The target is ribosomal protein S18 acetylase RimI from Flavobacteriales.

Target sequence: MTKYLIPNFVKNYEMDLKIDKLDLDEISLVMPMMKDFYEIDGYPFDTETTRKNFEIFVESPNLGQCFILKNEENEVVGYMILNYLFSFEFGGMMCFLDELYIKPVAQGKKYGGKAVVFAQEFAQKQNLKMMFLEIENHNERAIHLYQKLGFKMHKRSIMTYEP

Starting minibinder sequence: VRLPSQVLRNKEDLREFAEFLRALMRENGRPAGEEDINSIMTLYFEDGSPEPVTLEELERILADDDYELDVIVIDDDDGDVRARVFLNRRR

Predicted complex (target, then binder):
């Protein structure tokens, strides 16, 4: 065999996705996407507070990991955040898939599903004991995707309190 | 980490996918025989635990026109290559 086919020459090819850990100097690339993401559900977004939190987060590996998502042309198409939580019940570190955002122009290319697959592989390599996510009950499309990827509905609810 | 993917609809698509995996494994300095390719593939299906799967088994699945396979390859920066194979019904 003189040369193998790269993905973009194969029939039925779907765009490749590149996922890497976010560096400090890449925070400015993610901030606009996070603002857009929060606006979808009407969540507040303060630029100065968020930037400071990002700097703390990126430099604190025990808090979690932010990933930047790029297409084959190295264009930023999204981001993903895993938050860590130590759990005596689960026997070690676990995580929440807290945020996963794909730019509207990049949607419909299965990047969301590929990001979740990457997150699951990352969790296995990091020996994380469990991965949680929150999903709106009416979001049947996302629920189906996550169940296909091996997630199961949790039997308990989460309650909140604002101190 | 790169995550190339394909949709496999028939035996020809599977053959092309196998050749892609062999080339990728070699690029990463890995053995690329049939047993090596079989060792990196995992079949996912709704409501079932993921299971190892071979090219021969995938060929048998694709012999049924009602099914197709979505494959996602995880091409890790450390040279580790894995493939997730998702079984889908066409209709």
């Amino acid at each position: 065999m003189t040369k193998y086919l790269i993905p973009n020459f194969v029939k039925n090819y779907e765009m490749d996705l590149k996922i890497d850990k976010l560096d400090l100097d890449e925070i400015s690339l993610v901030m606009p996407m996070m603002k857009d993401f929060y606006e979808i559900d009407g969540y507040p977004f303060d630029t100065e507070t968020t930037r400071k939190n990002f700097e703390i987060f990126v430099e604190s590996p025990n808090l979690g990991q932010c990933f930047i998502l790029k297409n084959e042309e190295n264009e930023v198409v999204g981001y993903m955040i895993l938050n860590y939580l130590f759990s005596f019940e689960f026997g070690g570190m676990m995580c929440f898939l807290d945020e996963l955002y794909i730019k509207p122009v990049a949607q419909g290319k299965k990047y969301g599903g590929k990001a979740v697959v990457f997150a699951q592989e990352f969790a296995q390599k990091q020996n994380l004991k469990m991965m949680f996510l929150e999903i709106e009950n009416h979001n049947e499309r996302a629920i189906h995707l996550y169940q296909k990827l091996g997630f199961k509905m949790h039997k308990r609810s989460i309650m909140t309190y604002e101190p | 980490v790169r995550l190339p993917s394909q949709v496999l609809r028939n035996k020809e698509d599977l053959r092309e996918f196998a050749e892609f995996l062999r080339a990728l494994m070699r690029e990463n300095g890995r053995p690329a025989g049939e047993e090596d390719i079989n060792s990196i593939m995992t079949l996912y299906f709704e409501d079932g635990s993921p299971e190892p799967v071979t090219l021969e088994e995938l060929e048998r699945i694709l012999a049924d026109d009602d099914y197709e396979l979505d494959v996602i390859v995880i091409d890790d920066d450390d040279g580790d290559v894995r493939a997730r194979v998702f079984l889908n019904r066409r209709r």

Every structure and binding outcome described here comes from computation rather than experiment.

## Round 1: position 74

Problem: What does I to V at binder position 74 do to binding?

Solution: It greatly weakens predicted binding, so the starting design remains the baseline. I74, on the binder's third strand, rests against V117 and E121 of a target helix. With valine, the binder cannot be placed reliably. Valine is one carbon smaller, which suggests that this spot needs isoleucine's reach.

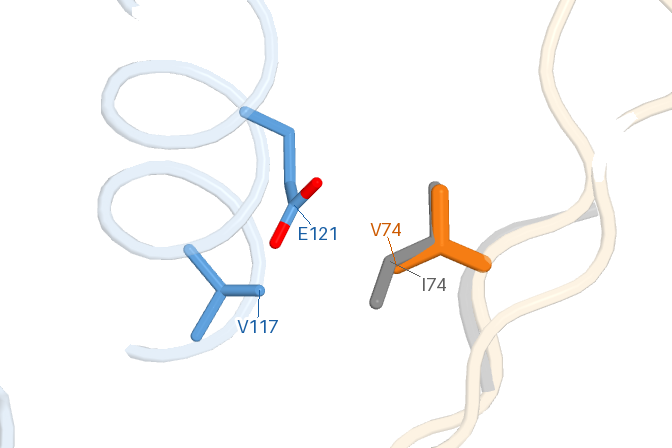
I to V at position 74, overlaid on the baseline pose, with the old side chain gray, the new one orange and target V117 and E121 blue. Here and below, any dashes link polar atoms that lie close in one sampled model; a bond that most other predictions lack is treated as absent in the text.

## Round 2: positions 45 and 78

Problem: With F to E at position 45 and D to E at position 78, does the binder become less sticky?

Solution: Yes, it is predicted to be far less sticky, and both loop mutations are dropped. Binder F45 has no stable target contact, while D78 forms a salt bridge with target K125. The variant finds no dependable binding arrangement. The longer acid might fit poorly, or losing the aromatic ring might disturb the fold.

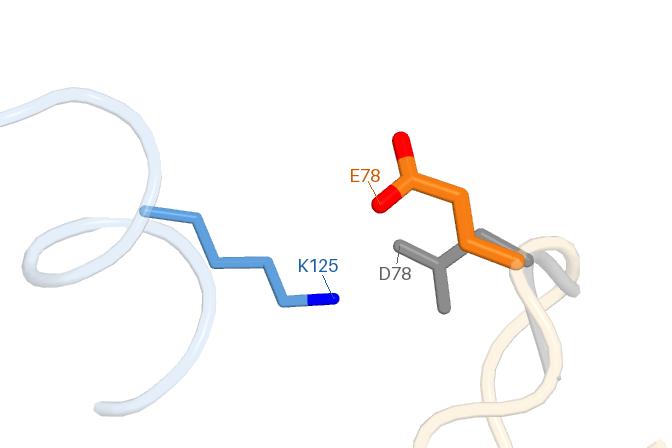
D to E at position 78, overlaid on the baseline pose beside target K125.

## Round 3: position 7

Problem: Does the variant with V to I at position 7 bind less or more avidly than the baseline?

Solution: Far less avidly, by prediction, so valine stays. V7, on the binder's first strand, only grazes target N12, E14 and K110, yet isoleucine leaves the binder's placement uncertain. Such light contacts do not explain so large a loss.

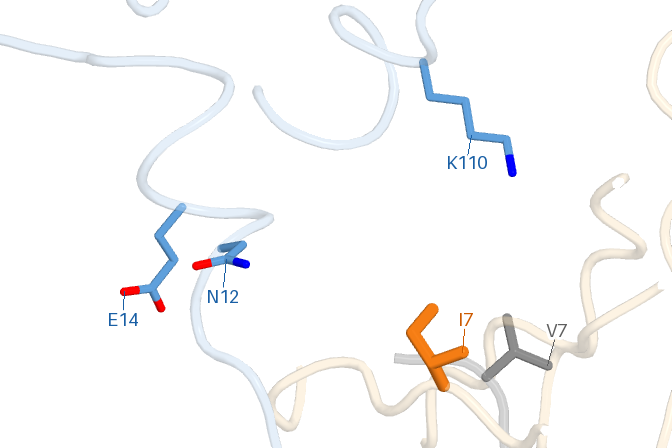
V to I at position 7, with target N12, E14 and K110.

## Round 4: positions 20 and 78

Problem: Should you prioritize a binder with F to A at position 20 and D to Y at position 78?

Solution: No, predicted binding falls steeply, and the baseline stands. F20, on the binder's first helix, brushes target L5 and P7, and binder D78 pairs with target K125. No convincing complex emerges for the variant. Tyrosine cannot keep the salt bridge, and alanine removes a large nonpolar group; either could be responsible.

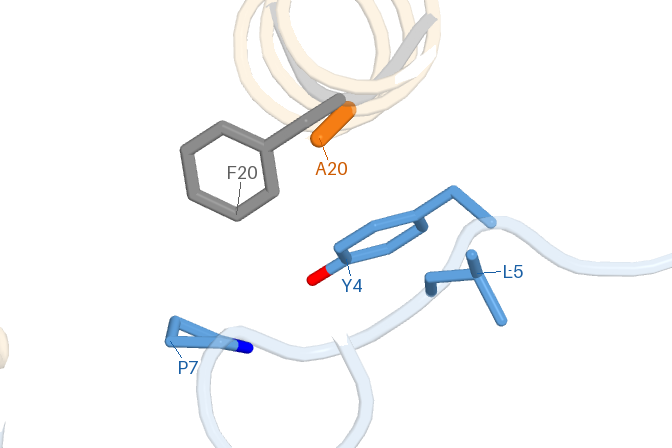
F to A at position 20, overlaid on the baseline pose near target Y4, L5 and P7.

## Round 5: positions 4 and 44

Problem: What do P to Y at position 4 and Y to R at position 44 do to binding?

Solution: They greatly strengthen predicted binding, and this variant becomes the baseline. On the binder's first strand, P4 lies against target D16, whereas tyrosine lies against target E14 and M15. On the second strand, Y44 hardly reaches target K148, whereas arginine settles against target L149.

The binder also shifts. Its L3 now hydrogen-bonds backbone to backbone with target D16, though it loses a hydrogen bond to target K114 and contact with F118. Binder S5 gains a hydrogen bond to target D16. Proline lacks a backbone NH and restricts strand geometry, so replacing it may improve strand pairing, but neither mutation is tested alone.

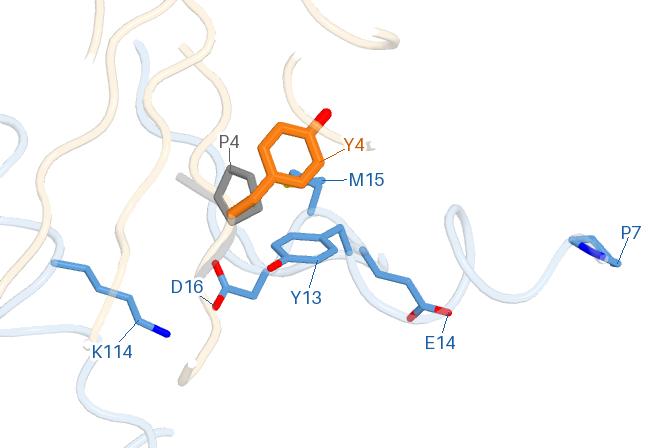
P to Y at position 4, with target P7, Y13, E14, M15, D16 and K114.

## Round 6: positions 3 and 16

Problem: Do L to N at position 3 and E to I at position 16 make the binder less sticky?

Solution: Yes, the prediction is much less sticky, and neither is kept. Binder L3 pairs its backbone with target D16 and L17 and tucks against I19 and K114. Binder E16, on the first helix, hydrogen-bonds to target N12. The variant has no trustworthy docked position, plausibly because asparagine brings a polar group into greasy surroundings and isoleucine's side chain cannot hydrogen-bond.

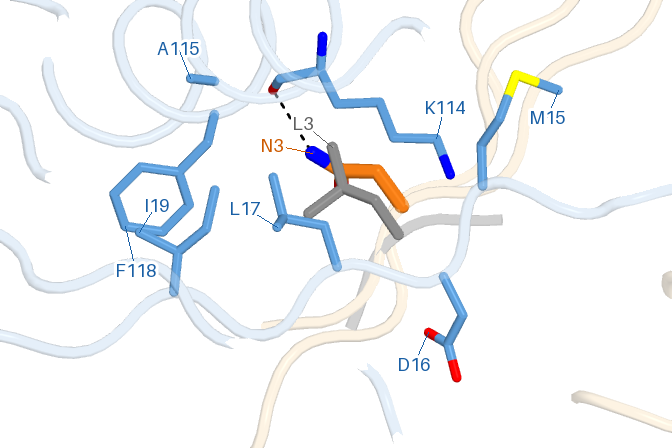
L to N at position 3, with target residues including D16, L17, I19, K114 and F118.

## Round 7: positions 6 and 88

Problem: With Q to Y at position 6 and N to W at position 88, is binding less or more avid?

Solution: Modelled binding is less avid, so the baseline holds. Q6, on the binder's first strand, touches target Y13 and hydrogen-bonds to the backbone of N12. Tyrosine spreads over target V10, N12 and Y13 but loses that bond. On the binder's fourth strand, N88 hydrogen-bonds to target K148, which tryptophan merely skims. Added bulk seems a poor trade for these polar contacts.

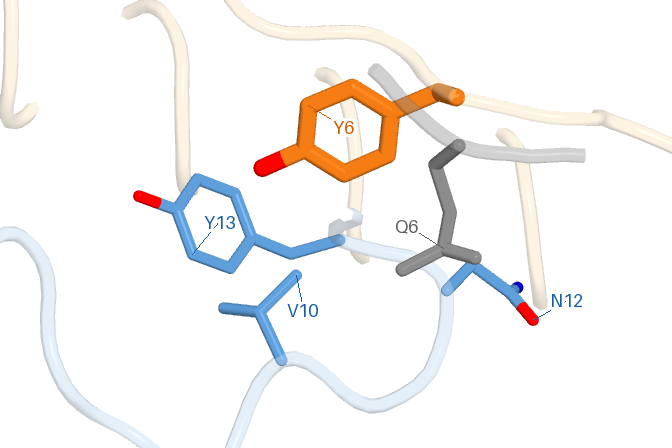
Q to Y at position 6, with target V10, N12 and Y13.

## Round 8: positions 3 and 4

Problem: Does a binder with L to F at position 3 and Y to F at position 4 deserve priority?

Solution: No, computed binding drops sharply, and both are discarded. Binder F3 keeps leucine's backbone pairing, but its side chain meets target L17, I19 and F118 instead of I19 and K114. Binder F4 retains target E14 and M15 and adds Y13. Elsewhere, binder I72 loses target V117. The larger residue at position 3 may nudge the binder's sheet off the target helix, although the missing hydroxyl at position 4 could also matter.

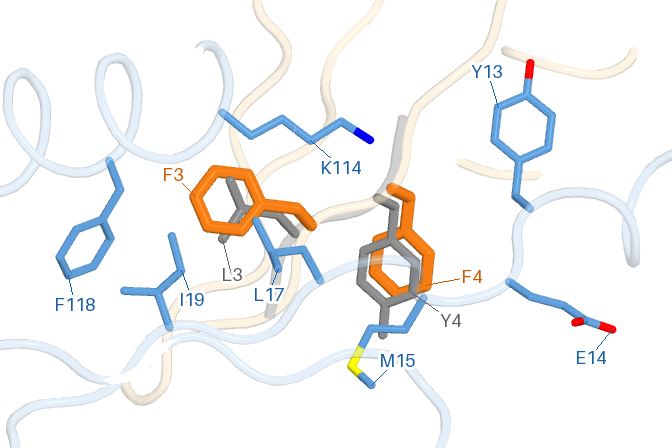
L to F at position 3 and Y to F at position 4, with target Y13, E14, M15, L17, I19, K114 and F118.

## Round 9: positions 66 and 84

Problem: How do D to E at position 66 and R to H at position 84 affect binding?

Solution: They strengthen predicted binding, and both enter the baseline. Loop position 66 makes no lasting target contact with either acid. On the binder's fourth strand, R84 touches target V117, hydrogen-bonds to Q120 and forms a salt bridge with E121. Histidine keeps the V117 contact and hydrogen-bonds to E121. Binder R44 now hydrogen-bonds to target Q120 and the backbone of L149, perhaps because the shorter histidine leaves it room.

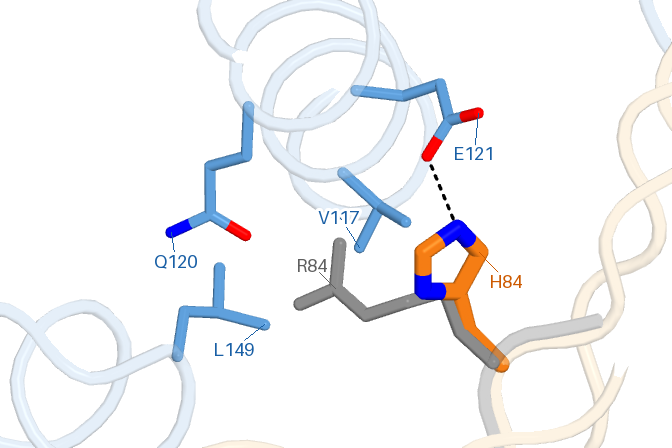
R to H at position 84, with target V117, Q120, E121 and L149.

## Round 10: positions 20 and 47

Problem: With F to N at position 20 and D to L at position 47, is the binder less sticky?

Solution: Yes, it is expected to be less sticky, so neither carries forward. In this baseline, binder F20 sits against target V10 and Y13; asparagine meets target F9 instead. Binder loop residue D47 lightly touches target Q147 and G150, while leucine has no steady partner. Losing the ring from a nonpolar patch is a plausible cause, though it is not isolated.

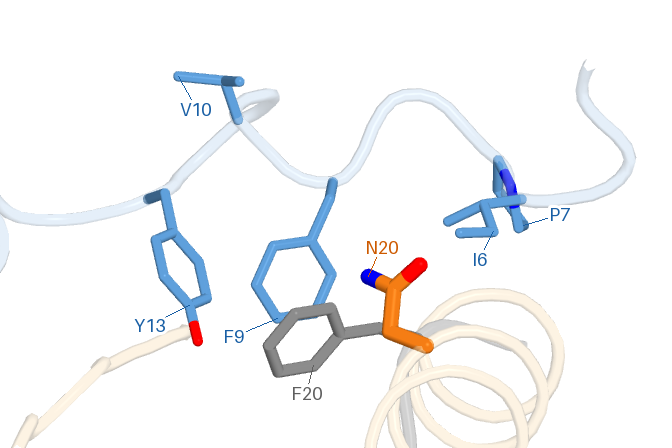
F to N at position 20, with target I6, P7, F9, V10 and Y13.

## Round 11: positions 17 and 20

Problem: Do F to T at position 17 and F to H at position 20 make binding less or more avid?

Solution: Less avid in the prediction, and both phenylalanines stay. From the binder's first helix, F17 leans on target Y13, and F20 on target V10 and Y13. Threonine only brushes target N12, and histidine holds no stable contact. This target loop appears to prefer large nonpolar partners.

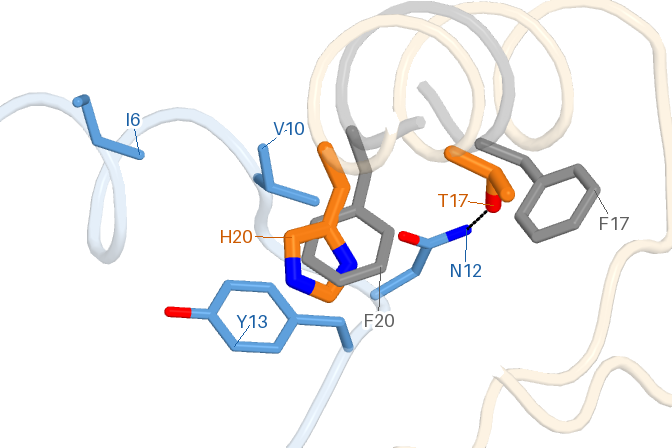
F to T at position 17 and F to H at position 20, with target I6, V10, N12 and Y13.

## Round 12: positions 2 and 86

Problem: Should R to L at position 2 with F to S at position 86 be high on your list to make?

Solution: No, predicted binding falls a long way, and the baseline is unchanged. Binder R2 lies along target M15, and F86, on the binder's fourth strand, covers target L149. The variant cannot be docked with confidence. Small, polar serine probably leaves L149 exposed, but losing the arginine may contribute too.

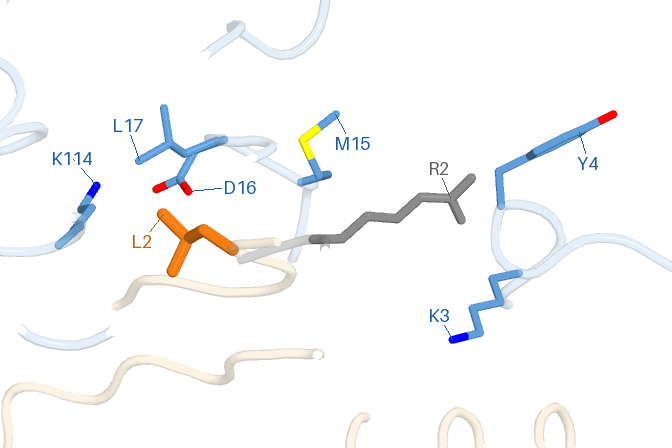
R to L at position 2, overlaid on the baseline pose with target K3, Y4, M15, D16, L17 and K114.

## Round 13: position 1

Problem: What does V to G at position 1 do to binding?

Solution: It strengthens computed binding, and glycine joins the baseline. Both residues make backbone hydrogen bonds to target I19 and D20. Valine's contact with target F118 disappears, but binder I74 now reaches that ring, and binder R82 gains a hydrogen bond to target Q124. Removing the side chain may let the binder's sheet settle better against the target helix.

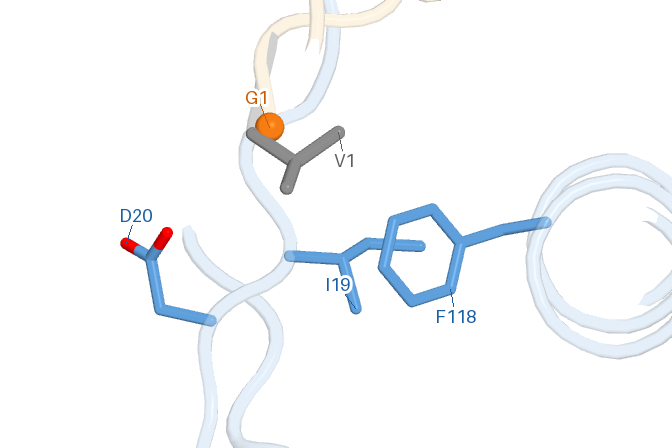
V to G at position 1, with target I19, D20 and F118.

## Round 14: position 24

Problem: Does L to Y at position 24 leave the binder less sticky?

Solution: Yes, far less sticky as modelled, so leucine stays. Neither residue at this first-helix position keeps hold of the target, and the contacts do not explain the loss. Tyrosine might disrupt the binder's own packing.

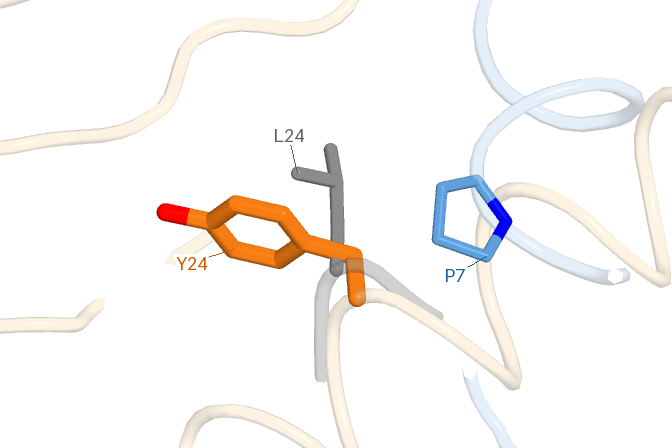
L to Y at position 24, with target P7.

## Round 15: positions 63 and 84

Problem: With A to D at position 63 and H to R at position 84, does the variant bind less or more avidly?

Solution: It is predicted to bind far less avidly, and is set aside. Position 63, on the binder's third helix, has no regular target contact before or after. Arginine keeps histidine's contact with target V117, turns its hydrogen bond to E121 into a salt bridge and bonds to Q120. Meanwhile, binder R44 loses target Q120, and binder I72 loses target K114. The arginines may compete, though aspartate could also unsettle its helix.

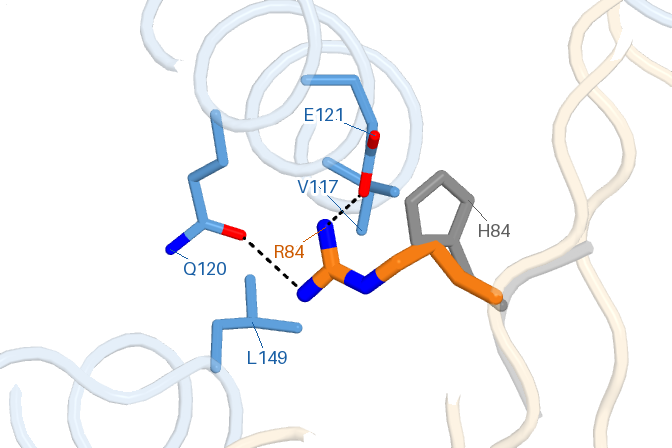
H to R at position 84, with target V117, Q120, E121 and L149.

## Round 16: position 84

Problem: Should you prioritize H to R at position 84 on its own?

Solution: No, predicted binding falls heavily even without the mutation at position 63, so histidine remains. Where histidine touches target V117 and bonds to E121, arginine also claims Q120. Binder R84 and R82 both gain salt bridges to target E121, yet binder R44 loses its hydrogen bonds to target Q120 and the L149 backbone. The new salt bridges apparently fail to make up for displacing a neighbor.

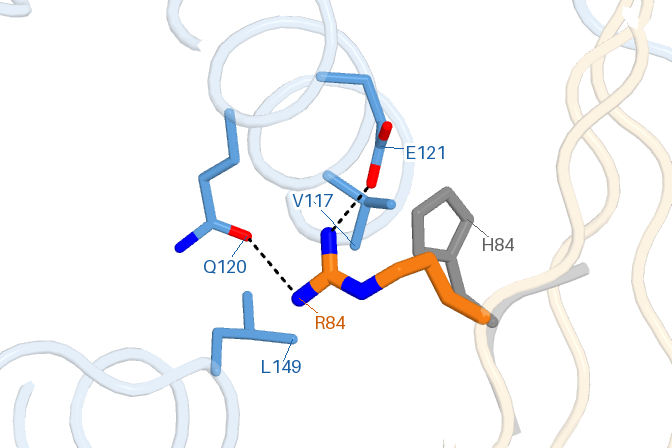
H to R at position 84 as a single mutation, with target V117, Q120, E121 and L149.

## What this target wants

The best design overall is the round 13 baseline, predicted to bind far better than the start. It carries V to G at position 1, P to Y at position 4, Y to R at position 44, D to E at position 66 and R to H at position 84.

Final sequence: GRLYSQVLRNKEDLREFAEFLRALMRENGRPAGEEDINSIMTLRFEDGSPEPVTLEELERILADDEYELDVIVIDDDDGDVRAHVFLNRRR

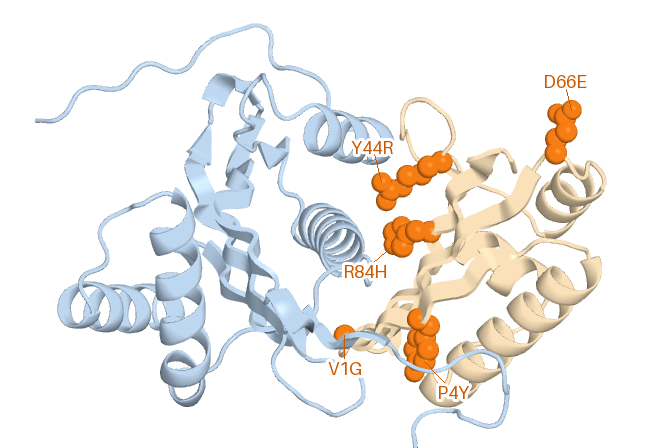
The final complex, with the target pale blue, the binder pale orange and side chains that differ from the start as orange spheres.

The predictions favor a first strand that pairs its backbone with target D16, L17 and I19. On that binder strand, they favor tiny glycine at position 1, aliphatic leucine at 3, tyrosine at 4 and hydrogen-bonding side chains at 5 and 6. On the binder's first helix, nonpolar rings at 17 and 20 suit the target's V10 and Y13 patch.

Against target V117, F118 and L149, the favored binder presents hydrophobic I72, I74 and F86. Its acids at 76, 78 and 80 meet target K125, and a compact histidine at 84 appears to leave its R44 free to bond with target Q120 and L149.

The predictions argue against arginine at binder position 84 alongside R44, and against shortening I74 to valine. Less certainly, because those mutations come in pairs, they disfavor polar replacements at 3, 17, 20 and 86. They also disfavor isoleucine at 7 and tyrosine at 24, so a position with little target contact is not necessarily free to change.